# Fitting a helical minibinder to a bacterial nucleotidyltransferase domain

A surface that mixes oily and charged side chains makes competing demands on a binder. Covering the oily groups releases water, but covering a charge is costly unless it finds a partner. This site on a bacterial polymerase beta nucleotidyltransferase domain-containing protein poses that problem to a 70-residue minibinder. Every structure and binding effect described here is computed, and none is measured.

Target sequence: MKGSQAKILEKSRPQTSVLDYSREELVALLREKLAAHPDVVQAFLHGSVAGGRAGAWSDLDLIIVARTAEPFIERARAFFNILEIGIPADILVYTPDEFAAMRALTTGFWKGFRENHIQLV

Starting binder: MSDSSDSESEERFEILRAEQAIKQFSRFIFRLAREAGMSPNVVKKMLNAAYDFAKNFSPDEFYKIFRKLQ

Backbone model:
């Protein structure tokens, strides 16, 4: 039983893990947290979770595209409600113009993003 | 590339540098929180405090501080 196994495995893994959820459940949780943010234009889950390679200790990798006047260093803090899910989240926030420029880059990160992501917003 | 383009490239580079420093700092905090069994609410408080501290520094200054934590 998933509940029993999760309690037994808590000693060898985090209390809340990406593996406790189906991909559909994670998407729904993330959409719920993002709904609190009307400034968001697009949002994506990417990385190992989106690619089906997640382990028990995997972080959520998120790219958020939002209309904001905040300096880059301040932007992720507005989205810390996402951490209430109980899974660590790497949050990157770009303006629409920045995202358009960055997603065209040929670096391994942006190549990987283009090849595999799940759109949340 | 124009001078305008060069200025935009430098600004973008500074953003990427700050982004990398913040990501590494966040990952360090998450690692510490997992090892200590901290609740998500405590983790949020720690990250907010770290960001409050960090915003008083330029990206270069913040990187130097973060480097010392490694």
């Amino acid at each position: 039983m998933k509940g029993s196994q999760a309690k037994i495995l808590e000693k060898s893994r985090p209390q809340t893990s990406v593996l406790d959820y189906s991909r559909e459940e994670l998407v729904a949780l993330l959409r719920e947290k993002l709904a609190a943010h009307p400034d968001v234009v697009q949002a994506f889950l990417h990385g190992s979770v989106a690619g089906g390679r997640a382990g028990a200790w995997s972080d959520l990798d998120l790219i958020i595209v939002a209309r904001t006047a905040e300096p880059f260093i301040e932007r992720a803090r507005a989205f810390f409600n996402i951490l209430e899910i109980g899974i660590p989240a790497d949050i990157l926030v770009y303006t629409p113009d920045e995202f358009a420029a960055m997603r065209a880059l040929t670096t391994g990160f942006w190549k990987g993003f283009r090849e595999n992501h799940i759109q949340l917003v | 590339m124009s001078d305008s383009s060069d200025s935009e490239s430098e600004e973008r580079f500074e953003i990427l540098r700050a982004e990398q420093a913040i990501k590494q700092f966040s990952r360090f905090i998450f690692r510490l929180a997992r090892e200590a069994g901290m609740s998500p609410n405590v983790v949020k408080k720690m990250l907010n405090a770290a960001y409050d501290f960090a915003k008083n520094f330029s990206p270069d200054e913040f990187y130097k501080i973060f480097r010392k934590l490694q």

The binder's first helix crosses the target's Phe72, Leu92 and Asp90, while its second lies against Ile73, Arg77 and Phe80. Each trial swaps binder residues in the template, the best design so far, and is judged against it.

## Trial 1: I15L + L16F

With I15L + L16F, predicted binding is stronger. The binder's Ile15 touches only the target's Phe72, whereas leucine also reaches Tyr94, Glu98 and Met102. At binder position 16, phenylalanine loses leucine's contact with Met102 and finds no steady replacement. The broader packing at 15 is the likelier source of the gain, though neither swap is tested alone. Both enter the template.

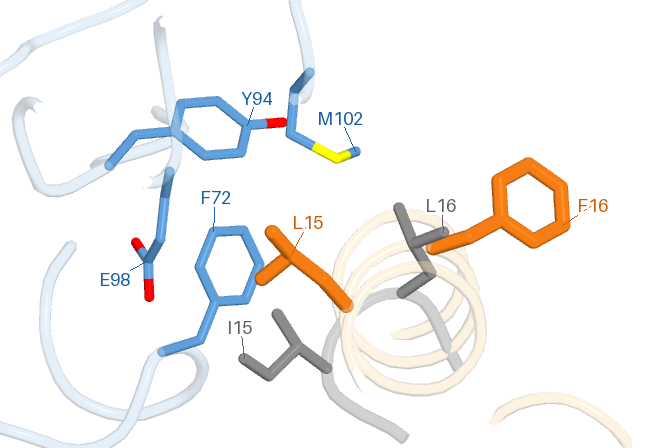
I15L + L16F beside target Phe72, Tyr94, Glu98 and Met102, with old side chains gray, new ones orange and target residues blue. Here and below, any dashes link polar atoms that lie close in one sampled model; a bond that most other predictions lack is treated as absent in the text.

## Trial 2: K23F + K44Y

The K23F + K44Y variant scores far below the template. In the template, binder Lys23 rests on target Leu92, and binder Lys44 lies across Phe80 and Leu83 while pairing with Glu84. Aromatic rings remove both charges and add rigid bulk, but the variant has no reliable placement, so the cause stays uncertain. Both lysines remain.

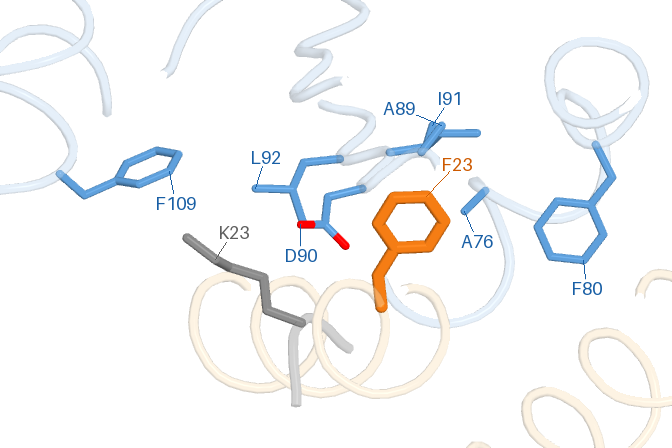
K23F, overlaid on the earlier pose, near target Asp90, Leu92 and Phe109.

## Trial 3: R27H + P40A

Predicted affinity falls with R27H + P40A. Binder Arg27 forms a salt bridge with target Asp90, while binder Pro40 only grazes the target. Histidine is shorter and mostly neutral, so it may replace that bridge poorly, although the variant's position is too uncertain to tell. Neither swap is kept.

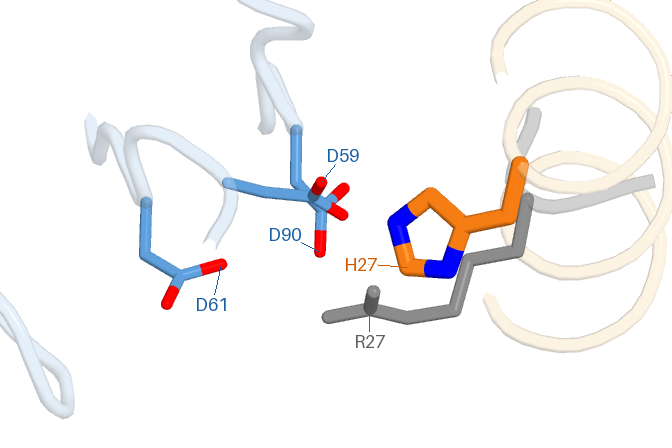
R27H with target Asp59, Asp61 and Asp90.

## Trial 4: E19G

E19G alone makes predicted binding much stronger. Binder Glu19 presses against target Phe72 and Leu92, which glycine scarcely reaches. Elsewhere, binder Arg12 gains contact with Ala101 and Met102, and binder Phe16 with Leu105, while Lys23 leaves Leu92. Removing a carboxylate from oily surroundings probably saves the cost of stripping away its water and may let the helix settle closer. Gly19 joins the template.

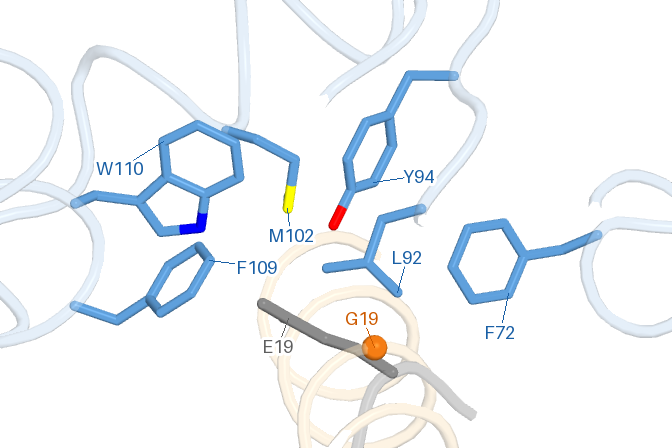
E19G among target Phe72, Leu92, Tyr94 and Met102.

## Trial 5: S26M + R34N

Computed binding goes down with S26M + R34N. Binder Ser26 brushes target Asp90, and methionine extends toward Phe80, Ala89 and Ile91 without packing firmly. At binder position 34, asparagine keeps arginine's contact with Trp57. These contacts do not explain the loss, and the template is unchanged.

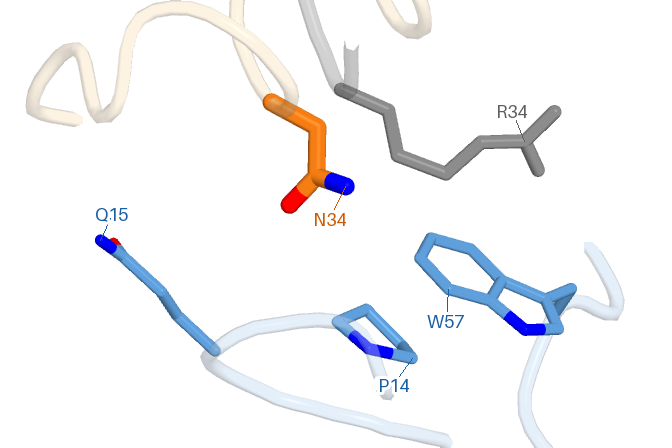
R34N near target Pro14, Gln15 and Trp57.

## Trial 6: Q20G

Q20G is expected to hurt binding. Binder Gln20 lies against target Phe109, and glycine leaves nothing to make that contact. Glycine also tends to destabilize helices, a cost that apparently goes unrepaid here, unlike at position 19. Gln20 stays.

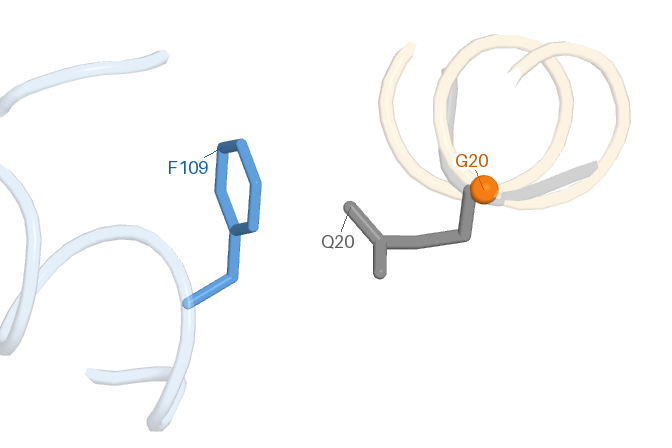
Q20G beside target Phe109.

## Trial 7: K44L + Y51E

Predicted affinity falls sharply with K44L + Y51E. In the template, binder Lys44 touches target Leu83, and binder Tyr51 spreads over Ile73, Ala76, Arg77 and Phe80. Trading that broad ring for a carboxylate plausibly removes important packing. However, the variant does not dock convincingly and the swaps cannot be separated. Both are discarded.

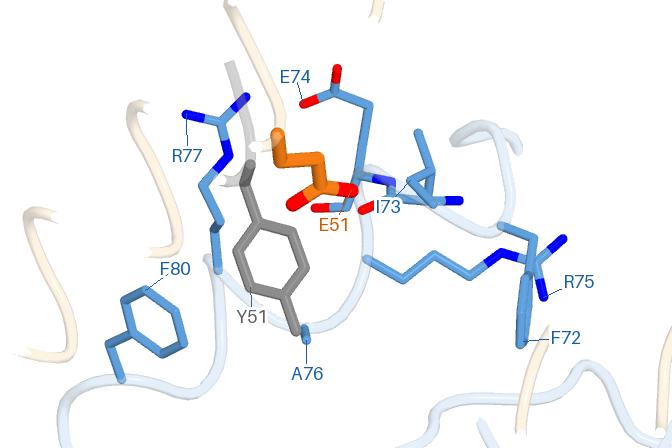
Y51E, overlaid on the earlier pose, near target Ile73, Ala76, Arg77 and Phe80.

## Trial 8: F16L + R27T

F16L + R27T makes predicted binding much weaker. Binder Phe16 now sits against target Leu105, Thr107 and Trp110, whereas leucine meets Met102 and Thr107. Binder Arg27 bridges to Asp61 and Asp90, but threonine is neutral and hardly reaches Asp90. Binder Gln20 also loses Phe109. The missing salt bridges are a likely contributor, and the template stands.

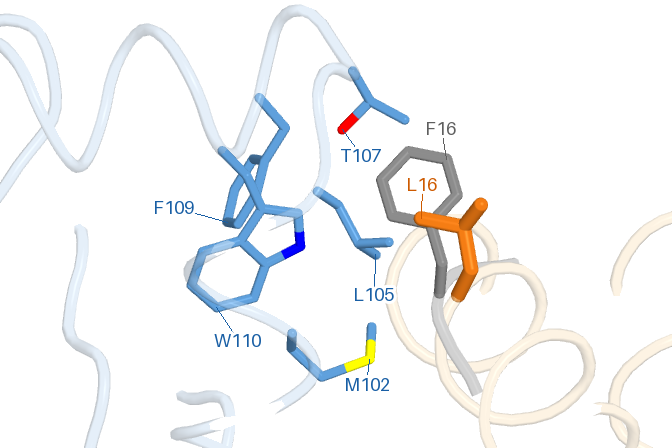
F16L among target Met102, Leu105, Thr107 and Trp110.

## Trial 9: F16D + K23I

The F16D + K23I variant scores above the template. Binder Asp16 keeps contact with target Leu105, touches Met102 and hydrogen-bonds to Trp110, whose ring NH is a natural partner for a carboxylate. At binder position 23, lysine's contacts with Asp90 and Phe109 give way to isoleucine's with Leu92 and Phe109, a well-matched hydrophobic setting. Either swap could account for the gain, which comes despite some lost packing elsewhere. Both carry forward.

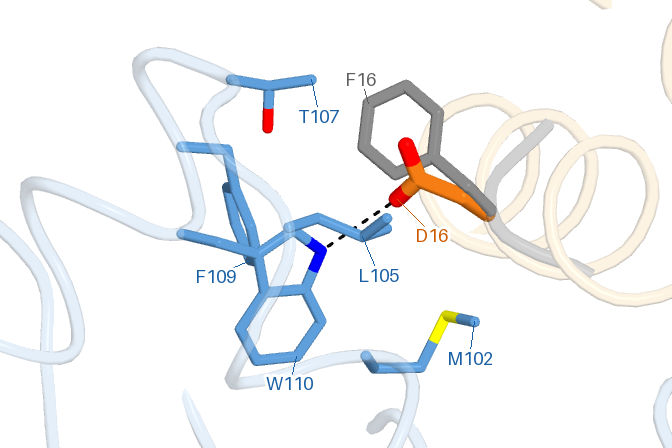
F16D among target Met102, Leu105, Thr107 and Trp110.

## Trial 10: L15K

With L15K, computed binding goes down steeply. Binder Lys15 forms a salt bridge with target Glu98 and still touches Met102, but it gives up leucine's packing on Phe72 and Tyr94. An ion pair competing with water apparently cannot make up for uncovering those rings. Leu15 is retained.

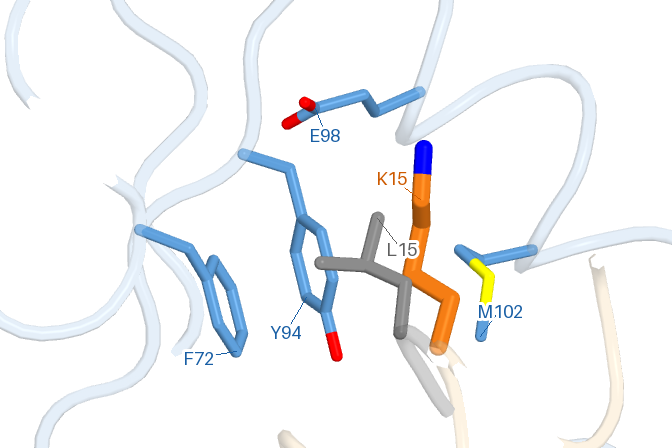
L15K with target Phe72, Tyr94, Glu98 and Met102.

## Trial 11: S26A + N48Y

S26A + N48Y is expected to hurt binding considerably. Binder Ser26 now hydrogen-bonds to target Asp90, which alanine's side chain cannot do. Binder Asn48 rests on Phe80, where tyrosine might be crowded. Both explanations are tentative because no dependable binding arrangement emerges. The pair is dropped.

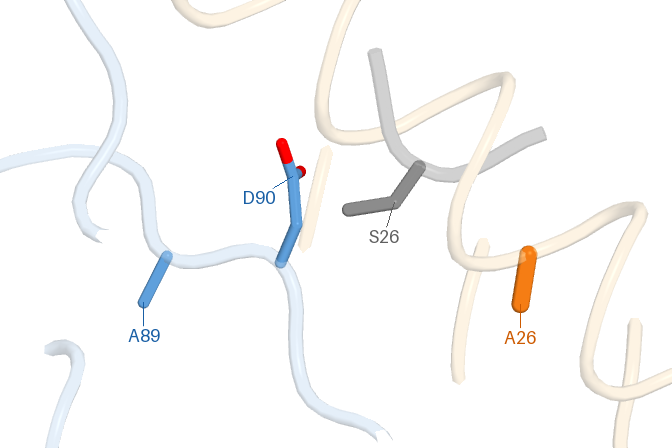
S26A, overlaid on the earlier pose, beside target Ala89 and Asp90.

## Trial 12: A54Y + F57D

Predicted binding is weaker with A54Y + F57D. Binder Tyr54 packs against target Ile73, which alanine only skims, while Asp57 in the binder's loop loses phenylalanine's light touch on that residue. Binder Ser26 loses its hydrogen bond to Asp90, and Tyr51 leaves Ala76. These losses may outweigh the added packing, including new contacts from binder Ile23 and Pro40. Neither swap is adopted.

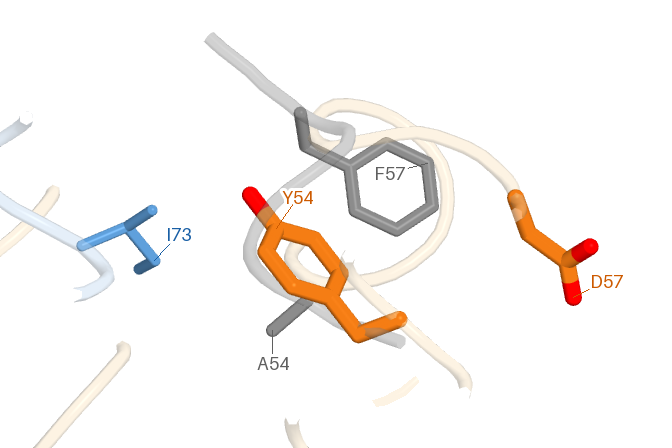
A54Y + F57D near target Ile73.

## Trial 13: D16H + Y51Q

The D16H + Y51Q variant scores below the template. Binder His16 preserves the hydrogen bond to target Trp110 and exchanges Met102 for Thr107. Binder Gln51 hydrogen-bonds to the Ile73 backbone and touches Glu74 and Arg77, but lacks tyrosine's contacts with Ala76 and Phe80. As in trial 7, losing the ring is a plausible cause, though the accompanying swap may contribute. The template holds.

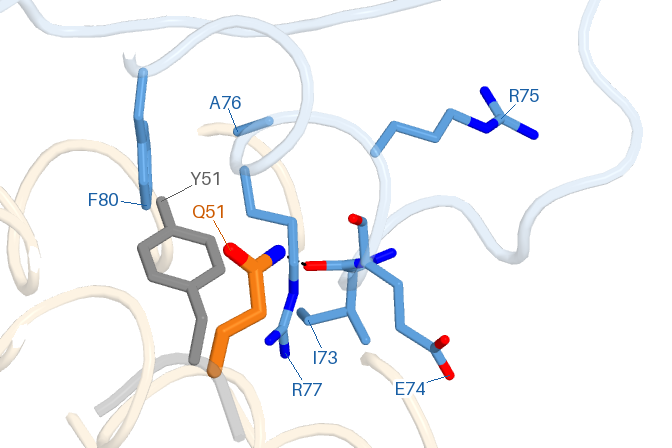
Y51Q near target Ile73, Glu74, Arg77 and Phe80.

## Trial 14: Q20F + I22V

Predicted affinity falls with Q20F + I22V. Despite being aromatic, binder Phe20 fails to keep glutamine's contact with target Phe109. Binder Val22, one carbon smaller than isoleucine, retains Leu92 but loses Phe72 and Ile73. Both positions pack less well, so either could be responsible. Gln20 and Ile22 remain.

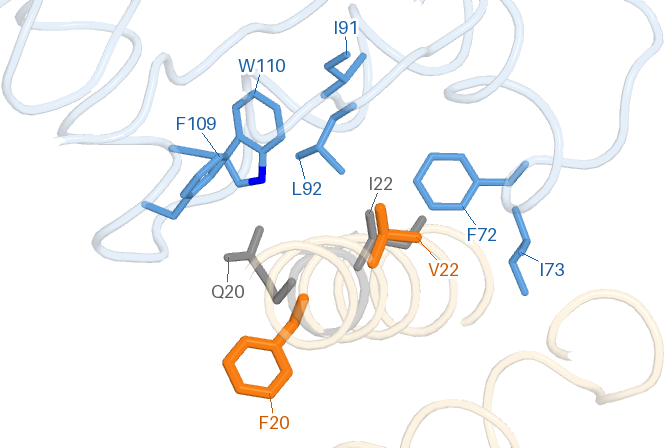
Q20F + I22V with target Phe72, Ile73, Leu92 and Phe109.

## Trial 15: E11R + A18Y

Computed binding goes up with E11R + A18Y. Binder position 11 has no lasting target contact with either side chain. At binder position 18, tyrosine extends alanine's contact with target Phe72 to include Ile73. Binder Tyr51 and Ala54 also close onto Ile73, and Arg12 regains Met102. Fuller coverage of this oily patch is the likely benefit, although the charge reversal could matter too. Both swaps enter the template.

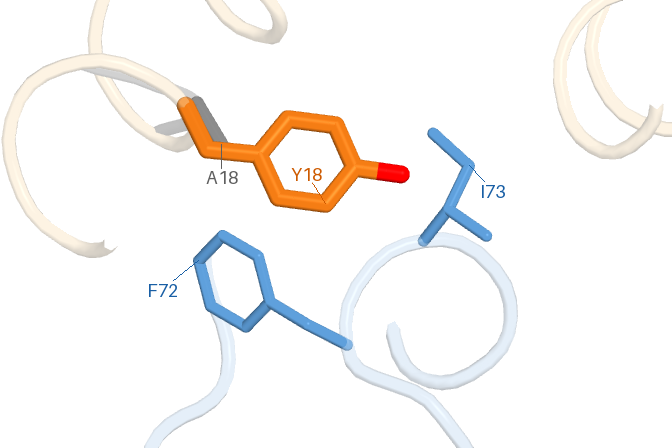
A18Y beside target Phe72 and Ile73.

## Trial 16: D16M + R27H

D16M + R27H leaves predicted binding far weaker. Binder Met16 touches target Thr107 but loses aspartate's contact with Leu105 and hydrogen bond to Trp110. Binder His27 hydrogen-bonds to Asp59 and Asp90 in place of arginine's salt bridges with Asp61 and Asp90. Binder Gln20 and Ile23 also leave Phe109, and Ser26 loses its hydrogen bond. Every variant lacking Arg27 fares worse, suggesting that its charge and reach matter, though it is never swapped alone. The template is kept.

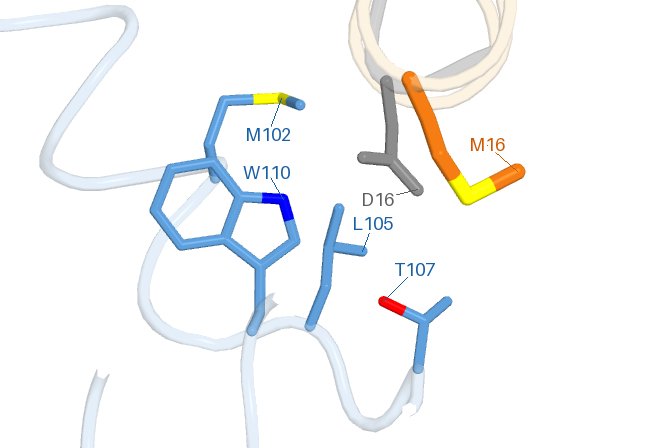
D16M among target Met102, Leu105, Thr107 and Trp110.

## Trial 17: I22L

With I22L, predicted binding is about the same. Binder Leu22 keeps isoleucine's contacts with target Ile73 and Leu92 but loses Phe72, and binder Tyr51 slips off Ile73. A hydrophobic side chain of equal size seems to serve about as well despite its different branching. Ile22 stays in the template.

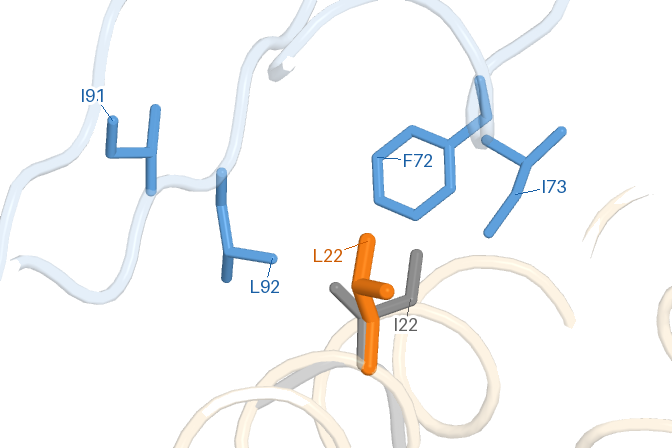
I22L with target Phe72, Ile73, Ile91 and Leu92.

## The resulting design

The best design is the template from trial 15, which differs from the start by E11R + I15L + L16D + A18Y + E19G + K23I. Its predicted binding is much stronger than the starting binder's, and its interface is modelled with confidence.

Final binder: MSDSSDSESERRFELDRYGQAIIQFSRFIFRLAREAGMSPNVVKKMLNAAYDFAKNFSPDEFYKIFRKLQ

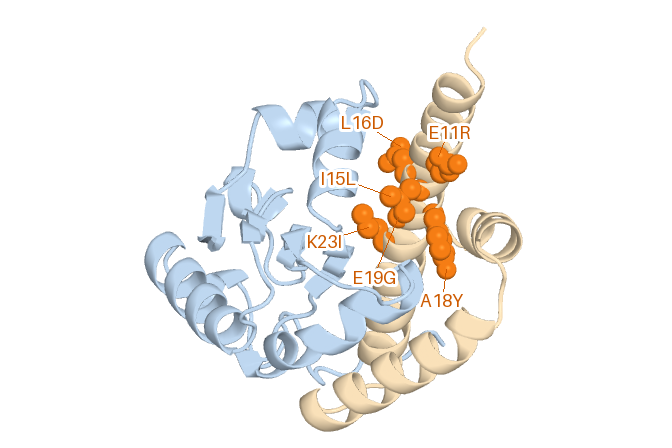
The final complex, with the target pale blue, the binder pale orange and side chains that differ from the start as orange spheres.

## What this target wants from a binder

The predictions favor hydrophobic coverage of the target's Phe72, Ile73, Leu92 and Tyr94. On the binder, that means leucine at 15, isoleucine or leucine at 22 and, on the evidence of paired swaps, tyrosine at 18 and isoleucine at 23. Among these, position 19 does much better as glycine than as glutamate. Binder Tyr51 covers the neighboring patch around target Phe80, aided by Leu47, while binder Phe30 rests on Leu83, Pro88 and Ala89. Those two binder residues, Leu47 and Phe30, are never varied.

Around this core, the favored design keeps binder Gln20 against target Phe109 and gives polar groups specific partners. Binder Arg27 pairs with Asp61 and Asp90, Ser26 hydrogen-bonds to Asp90, and Asp16 to Trp110. Along the binder's second helix, Lys44, Asp52 and Lys55 pair with target Glu84, Arg77 and Glu74, respectively.

The clearest things to avoid in the binder, each shown by a single swap, are lysine at 15, glutamate at 19 and glycine at 20. Paired swaps also argue against replacing Arg27 or Tyr51. In these predictions, a new salt bridge or hydrogen bond is a poor trade when it costs packing on the target's aromatic rings.